The target is a CesT family chaperone from Oxalobacteraceae, a kind of protein that escorts effectors to the type III secretion system. The site is mostly helical, with some strand and loop, and mixes aromatic and aliphatic side chains with polar and charged ones.

Target sequence: MSNLQYTKLIEDFCADCGMDPALLMDGGPIGIDGVNFSLVFNESVDPDLLFIYCVFGEIEAGKGLEVYRNLLKTNMYLYDGAGPVFTLCSLTGRVILARHCRLDQLGVKELSEILTTDTTQAKTWQAEYLTLVAQ

Starting nanobody (VHH): QVQLVESGGGLVQAGGSLRLSCAASGIAFSFAILAWYRQDPGKQRALVARISIIDRTEYDDSVKGRFTISRDNAKNTVHLQMNSLKPEDTAVYYCNAYVPLFDREYWGQGTQVTVSS

Predicted starting complex, target first:
Amino acid sequence: MSNLQYTKLIEDFCADCGMDPALLMDGGPIGIDGVNFSLVFNESVDPDLLFIYCVFGEIEAGKGLEVYRNLLKTNMYLYDGAGPVFTLCSLTGRVILARHCRLDQLGVKELSEILTTDTTQAKTWQAEYLTLVAQ
Amino acid sequence: QVQLVESGGGLVQAGGSLRLSCAASGIAFSFAILAWYRQDPGKQRALVARISIIDRTEYDDSVKGRFTISRDNAKNTVHLQMNSLKPEDTAVYYCNAYVPLFDREYWGQGTQVTVSS
Repeated sequence: MSNLQYTKLIEDFCADCGMDPALLMDGGPIGIDGVNFSLVFNESVDPDLLFIYCVFGEIEAGKGLEVYRNLLKTNMYLYDGAGPVFTLCSLTGRVILARHCRLDQLGVKELSEILTTDTTQAKTWQAEYLTLVAQ
Repeated sequence: QVQLVESGGGLVQAGGSLRLSCAASGIAFSFAILAWYRQDPGKQRALVARISIIDRTEYDDSVKGRFTISRDNAKNTVHLQMNSLKPEDTAVYYCNAYVPLFDREYWGQGTQVTVSS
């Protein structure tokens, strides 16, 4: 049932934007305006949830203190028990915005709005970070 | 470049309604705390209404039940619906956004609201 909801969502989303569903169903990354996302479903972990990971970018070593502080402050304002969270990939140091969505509440329109909104946020963050580090 | 542009102000009779709008460029409102402030001549700006990132709202006591703040993240706008207007609501109204991700605060240039008796 939940695997069927996930498969249907990916098929409908790909039909809407002209993509091959097979590219996404293995959790492969998708790029939107130069911003990378991963859509992750694992029935064994949680059959009701889709996890969406948005890569914001990398932080140069030694230049992260204020950036990390602002990420933590932002997480406090985002906290509602279900909202997204900023985190760091422990292997690469990349800034990731992680969210989960209930599959029974997530259609193509809702998915597209999330991806578009997060892309805009990531590009805004990238532009501001580049200005900061150019000093 | 971040810009906030207010619209919807003007002259209205007491008891009437106005809808203020604020559109942003250069930031996404989805991760912003948004607010409307007012300023009377010779006074500091005072909070009228605020909406958090998670859509919790707060209002100055003088406007509760009459004003409603709302956001539309898809259109990158915030609104103030002002009903049952009184002459004491006359002020310049400012759109405000705080973005914790950058620890930055942004202001619009203001829009005049005038309520006649």

All structures and binding outcomes here come from computation rather than measurement. Numbering is sequential along each chain, not an antibody scheme. Each mutant is made from the running best and compared with it.

## Ala28→Leu

Ala28→Leu, in CDR1, is predicted to be helpful. Alanine only grazes the target's Thr120, Gln121 and Thr124, whereas leucine settles against Gln121, Thr124 and Trp125. The binder's Phe29 and Ser30 gain backbone hydrogen bonds to target Gln121, though Ser30's earlier bond and one from binder Leu101 to target Asn70 disappear. The longer side chain probably fills unused space. This becomes the running best.

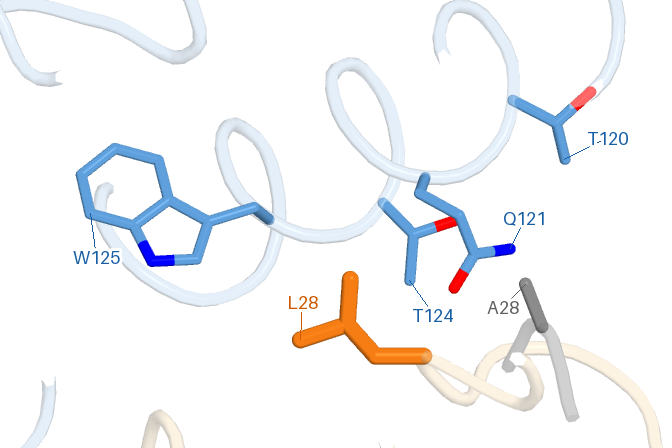
Ala28→Leu, with the old side chain gray, the new one orange, and target Thr120, Gln121, Thr124 and Trp125 blue. The close-ups each come from a single predicted structure, whose polar contacts are dashed; the discussion ignores those that don't recur across predictions.

## Phe31→Leu

Also in CDR1, Phe31→Leu is predicted to be harmful. The ring touches target Leu78, Phe86, Leu97 and Gln121, while leucine reaches only Phe86 and Gln121. CDR1's new backbone hydrogen bonds vanish, as does binder Arg104's salt bridge to target Glu128. This greasy patch seems to suit a broad ring, and Phe31 stays.

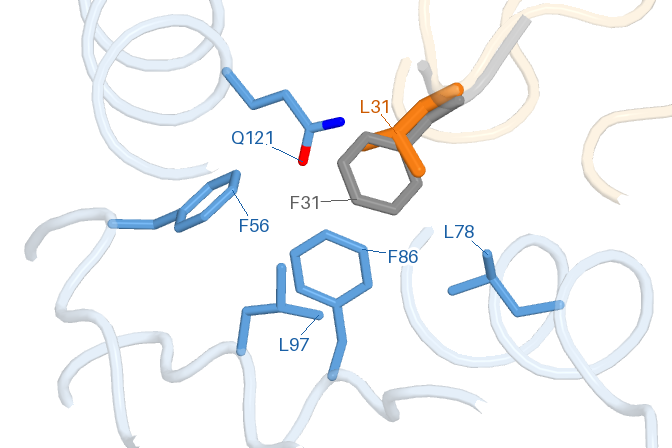
Phe31→Leu beside target Leu78, Phe86, Leu97 and Gln121.

## Phe29→Asn, Ile54→Leu and Phe102→Tyr

Together, Phe29→Asn, Ile54→Leu and Phe102→Tyr are predicted to be harmful. Position 29 loses its backbone bond to target Gln121, position 54 keeps its partners, and position 102 lets go of target Tyr129 and Leu132. The binder's Leu28 also loses its packing. No single edit can be blamed, and none is kept.

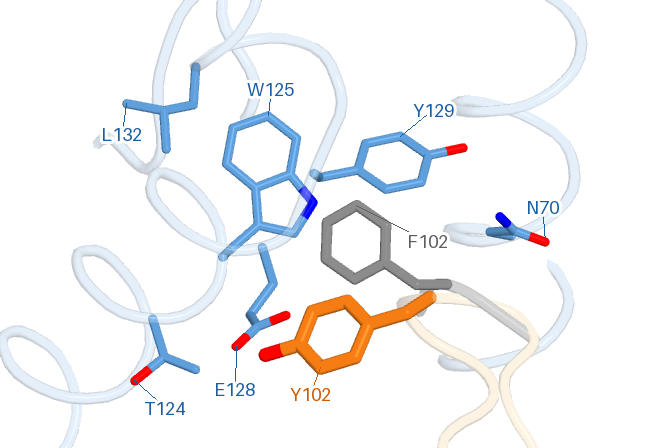
Phe102→Tyr near target Trp125, Glu128, Tyr129 and Leu132.

## Ser30→His and Phe102→Leu

Pairing Ser30→His with Phe102→Leu is predicted to be helpful. Histidine preserves serine's contacts with target Gln121. In CDR3, leucine holds target Trp125, Glu128 and Leu132 but gives up Tyr129. Nearby, binder Leu101 now reaches target Phe56, and binder Tyr98 hydrogen-bonds to target Lys73. A smaller residue at 102 may let the loop seat better, though the edits cannot be separated. Both carry forward.

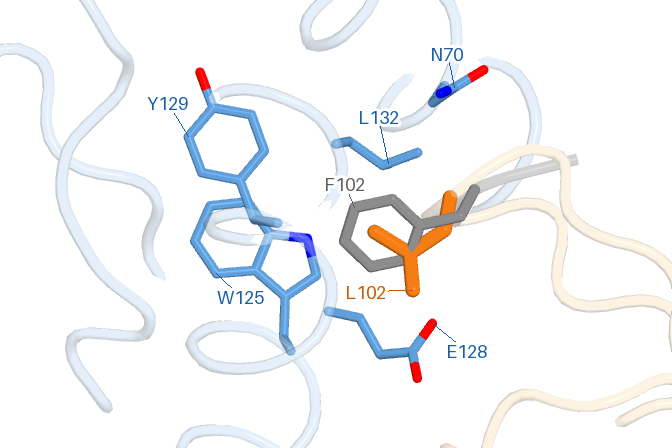
Phe102→Leu among target Trp125, Glu128, Tyr129 and Leu132.

## Tyr106→Lys

Tyr106→Lys is predicted to be harmless, leaving things about level. This CDR3 tyrosine hydrogen-bonds to target Glu128, while lysine finds no lasting partner despite its complementary charge. Binder Leu102 gains contact with target Tyr129, so the lost bond may be either minor or offset. The running best keeps tyrosine.

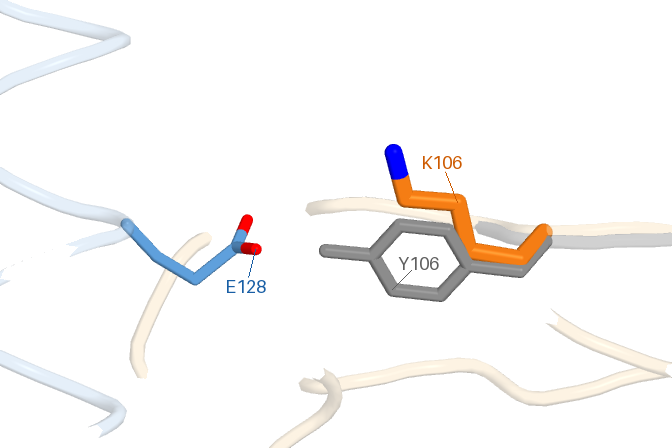
Tyr106→Lys and the target's Glu128.

## Asp103→Thr

The CDR3 edit Asp103→Thr is predicted to be harmful. Aspartate forms a salt bridge with target Lys73, which threonine replaces with hydrogen bonds to Lys73 and Asn70. Binder Tyr98 also loses target Lys73, and binder Leu101 loses target Phe56. Neutral hydrogen bonds appear to be a poor substitute for the charge pair, and aspartate stays.

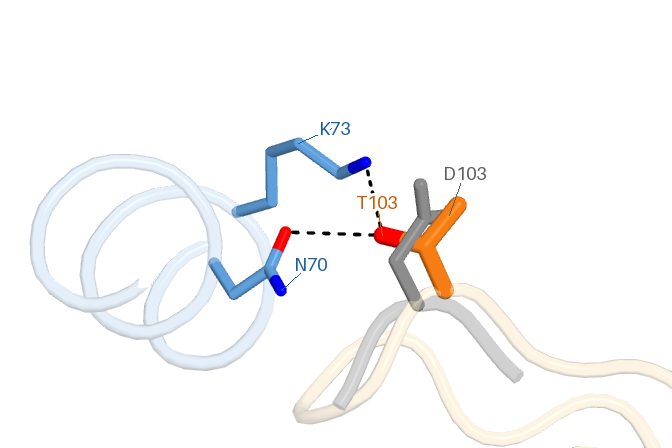
Asp103→Thr facing target Asn70 and Lys73.

## Leu102→Tyr

On its own, Leu102→Tyr is predicted to be very harmful. Tyrosine touches the same target residues as leucine: Trp125, Glu128 and Leu132. The damage shows next door, where binder Leu101 loses its packing against target Phe56, Thr74 and Phe86. The bulkier side chain may lever its neighbor out of place, and it is discarded.

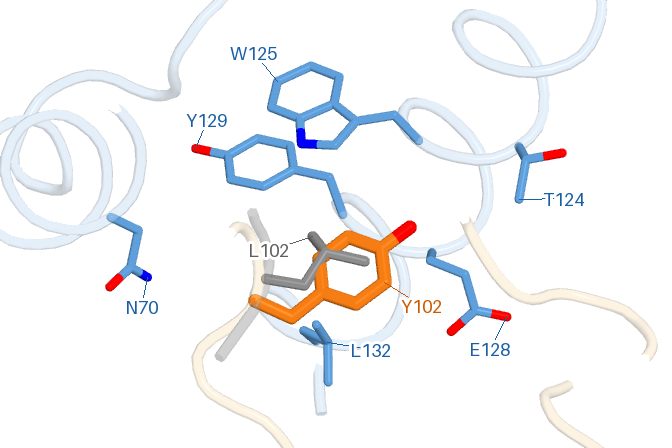
Leu102→Tyr alongside target Trp125, Glu128 and Leu132.

## Asp103→Gln

The Asp103→Gln mutant is predicted to be severely harmful. Longer and uncharged, glutamine bonds to target Asn70 instead of pairing with Lys73. The binder's Tyr98, Pro100 and Leu101 lose contact with target Lys73, Thr74 and Phe56, respectively, suggesting that aspartate helps position much of CDR3. The running best is unchanged.

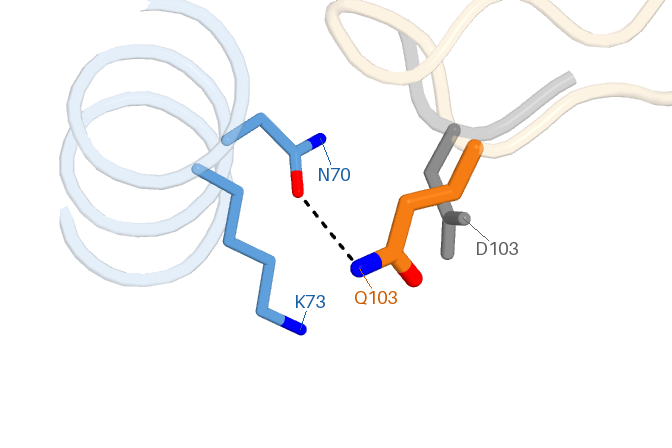
Asp103→Gln with target Asn70 and Lys73.

## Phe31→Tyr, Ile53→Met and Arg104→His

As a set, Phe31→Tyr, Ile53→Met and Arg104→His are predicted to be helpful. Tyrosine keeps a ring against target Leu78, Phe86 and Gln121, though not Leu97. Methionine, in CDR2, inherits contacts with target Tyr77 and Leu78, and histidine stays on target Leu132. Binder Leu102 adds target Tyr129. These modest shifts neither clearly explain the gain nor single out an edit. All three join the running best.

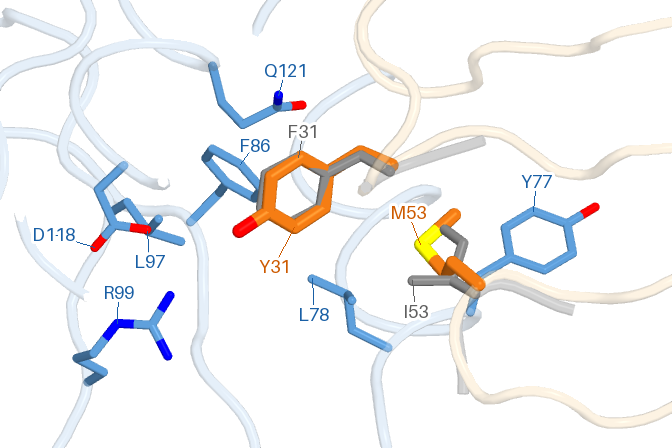
Phe31→Tyr and Ile53→Met around target Tyr77, Leu78, Phe86, Leu97 and Gln121.

## Leu28→Phe

Leu28→Phe is predicted to be harmful. The ring retains target Gln121 and Trp125, leaves Thr124, and extends to Phe56 and Phe86. Meanwhile, binder Leu101 loses target Phe56. The two loops may be competing for one hydrophobic pocket, so CDR1's extra reach costs CDR3. Leucine remains.

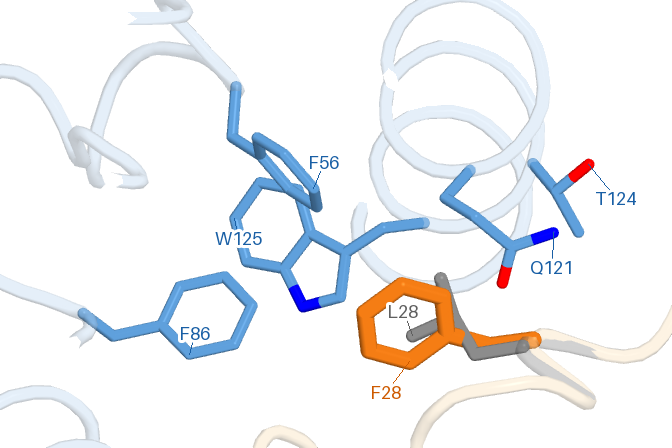
Leu28→Phe amid target Phe56, Phe86, Gln121, Thr124 and Trp125.

## Met53→Ile and Pro100→Leu

Combining the reversion Met53→Ile with Pro100→Leu is predicted to be very harmful. Position 53 keeps its partners, but position 100 trades target Thr74 for Lys73, and binder Tyr98 and Asp103 both lose their bonds to that lysine. Proline's rigidity plausibly shapes CDR3, although this pair does not isolate it. Neither edit is retained.

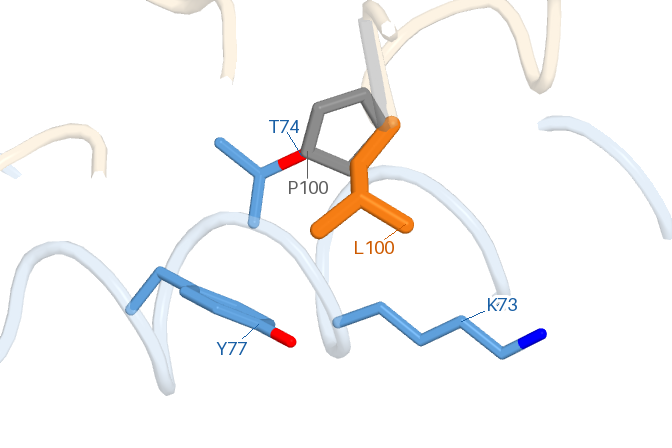
Pro100→Leu next to target Lys73, Thr74 and Tyr77.

## Ile27→Leu

Back in CDR1, Ile27→Leu is predicted to be helpful. Either side chain merely brushes target Thr124, so direct contacts do not explain the result. The binder's framework residue Val2 now meets target Glu128, perhaps through a small local rearrangement. Leu27 enters the running best.

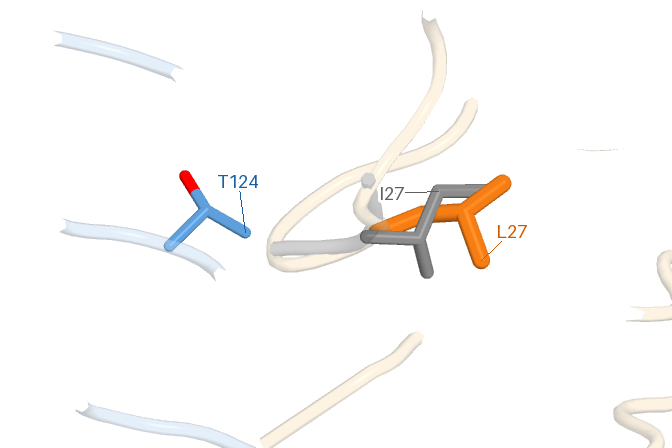
Ile27→Leu near target Thr124.

## Leu101→Phe

Leu101→Phe is predicted to be strongly harmful. Leucine nestles among target Phe56, Leu71, Thr74, Phe86 and Trp125. Phenylalanine keeps most of these contacts and the backbone hydrogen bond to Thr74, but no longer rests against that threonine. The binder also loses Asp103's salt bridge and Val2's contact. The ring is probably too bulky to fit without shifting the loop, and leucine stays.

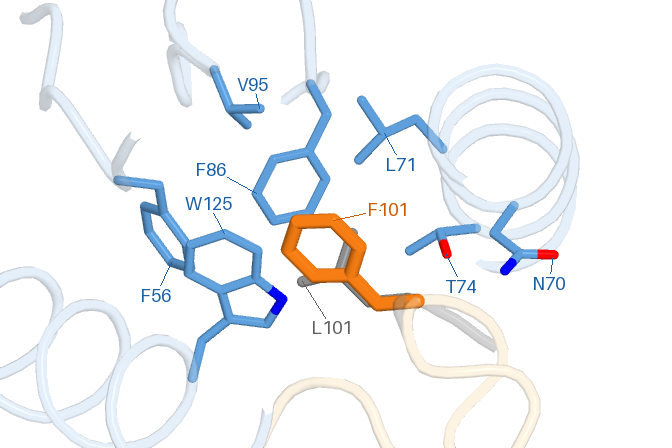
Leu101→Phe among target Phe56, Leu71, Thr74, Phe86 and Trp125.

## His30→Arg

His30→Arg is predicted to be harmless, with no clear gain either. Both side chains lie against target Thr117 and Gln121, although the mutant lacks the backbone hydrogen bond to Gln121. This position seems to tolerate different polar residues. The running best retains histidine.

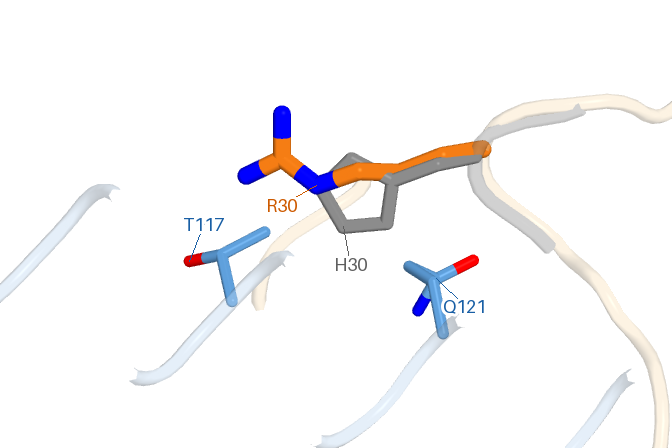
His30→Arg beside target Thr117 and Gln121.

## Asp103→Pro

The edit Asp103→Pro is predicted to be very harmful. Proline only skims target Asn70 and cannot form the salt bridge to Lys73. Despite new contacts from binder Ile54 and Leu102, the binder's Val2, Tyr98 and Pro100 each lose an interaction. Backbone strain may compound the missing charge, and the edit is dropped.

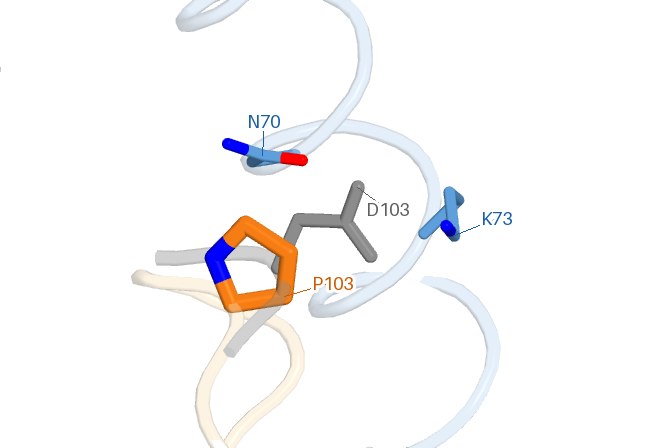
Asp103→Pro opposite target Asn70 and Lys73.

## Ile54→Val and Leu101→His

Ile54→Val plus Leu101→His is predicted to be severely harmful. In the running best, Ile54 touches target Leu78 and Leu101 fills the hydrophobic pocket. The mutant cannot be placed reliably on the target, so its contacts are unknown. Burying a polar histidine could be costly, but valine may contribute too. Both are set aside.

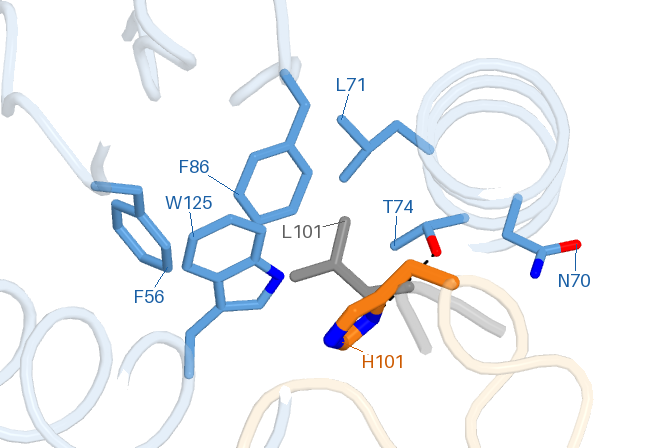
Leu101→His with target Phe56, Leu71, Thr74, Phe86 and Trp125.

## Leu28→Val and Tyr31→Arg

Made together, Leu28→Val and Tyr31→Arg are predicted to be highly harmful. Again, no trustworthy binding arrangement emerges. Valine may fall short of target Trp125, which leucine reaches, and arginine would bring a charge to where tyrosine meets target Leu78 and Phe86. Either could matter, and neither carries forward.

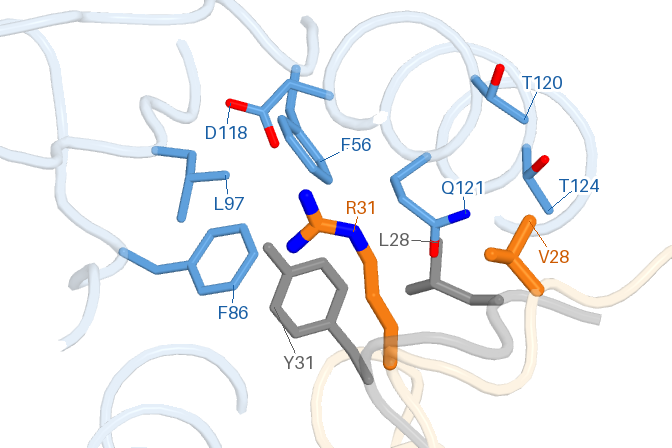
Leu28→Val and Tyr31→Arg laid onto the earlier design's pose, near target Phe86, Leu97, Gln121 and Thr124.

## Tyr31→Phe, Leu101→Val and Leu102→Val

The combination of Tyr31→Phe, Leu101→Val and Leu102→Val is predicted to be very harmful. Phenylalanine regains target Leu97, but position 101 loses target Phe56 and Leu71, and position 102 loses target Trp125 and Tyr129. Since earlier running bests carry Phe31, the short valines are the likelier cause, though neither is tested alone. The running best stands.

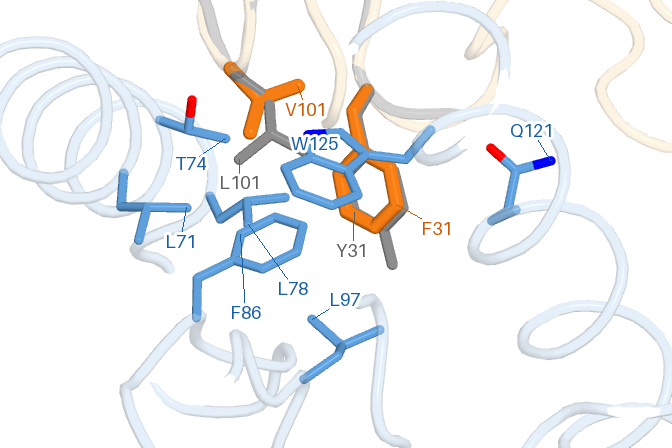
Tyr31→Phe and Leu101→Val near target Leu71, Thr74, Phe86, Leu97 and Trp125.

## What the target wants

The best design overall is the Ile27→Leu mutant, which also carries Ala28→Leu, Ser30→His, Phe31→Tyr, Ile53→Met, Phe102→Leu and Arg104→His. It is predicted to be far better than the start, with a confidently modelled interface.

Final sequence: QVQLVESGGGLVQAGGSLRLSCAASGLLFHYAILAWYRQDPGKQRALVARISMIDRTEYDDSVKGRFTISRDNAKNTVHLQMNSLKPEDTAVYYCNAYVPLLDHEYWGQGTQVTVSS

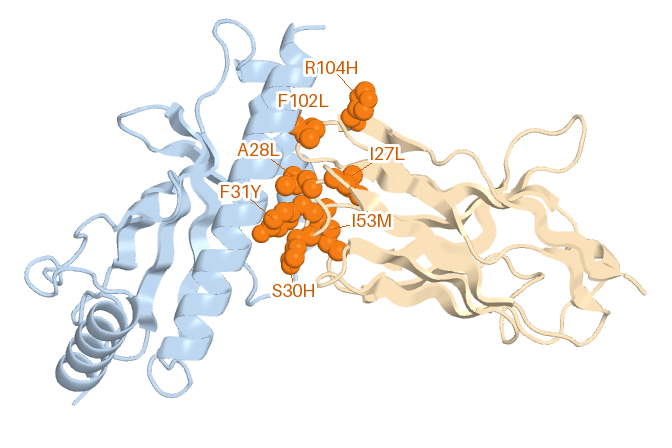
The final complex, with the target pale blue, the binder pale orange, and side chains that differ from the start as orange spheres.

The predictions favor a hydrophobic center with closely matched side-chain sizes. In CDR3, that means leucine at 101, in the pocket formed by target Phe56, Leu71, Phe86 and Trp125, and leucine at 102, against target Trp125, Tyr129 and Leu132. Beside them, aspartate at 103 pairs with target Lys73 and beats every replacement tried. Proline at 100 also looks worth keeping, on less direct evidence.

In CDR1, they favor leucine at 28 over both alanine and phenylalanine, leucine at 27, and an aromatic ring at 31 against target Leu78 and Phe86. CDR2 covers target Tyr77 and Leu78 with hydrophobic residues at 53 and 54. Binder positions 30 and 106 appear more forgiving.

The changes to avoid, according to the predictions, are phenylalanine at 101, tyrosine at 102 and loss of the negative charge at 103. Mutants with several edits also argue against shortening the central leucines or putting polar side chains in the pocket. Any edit is best judged along with its neighbors, since a residue can keep all its own contacts while the one beside it loses its place.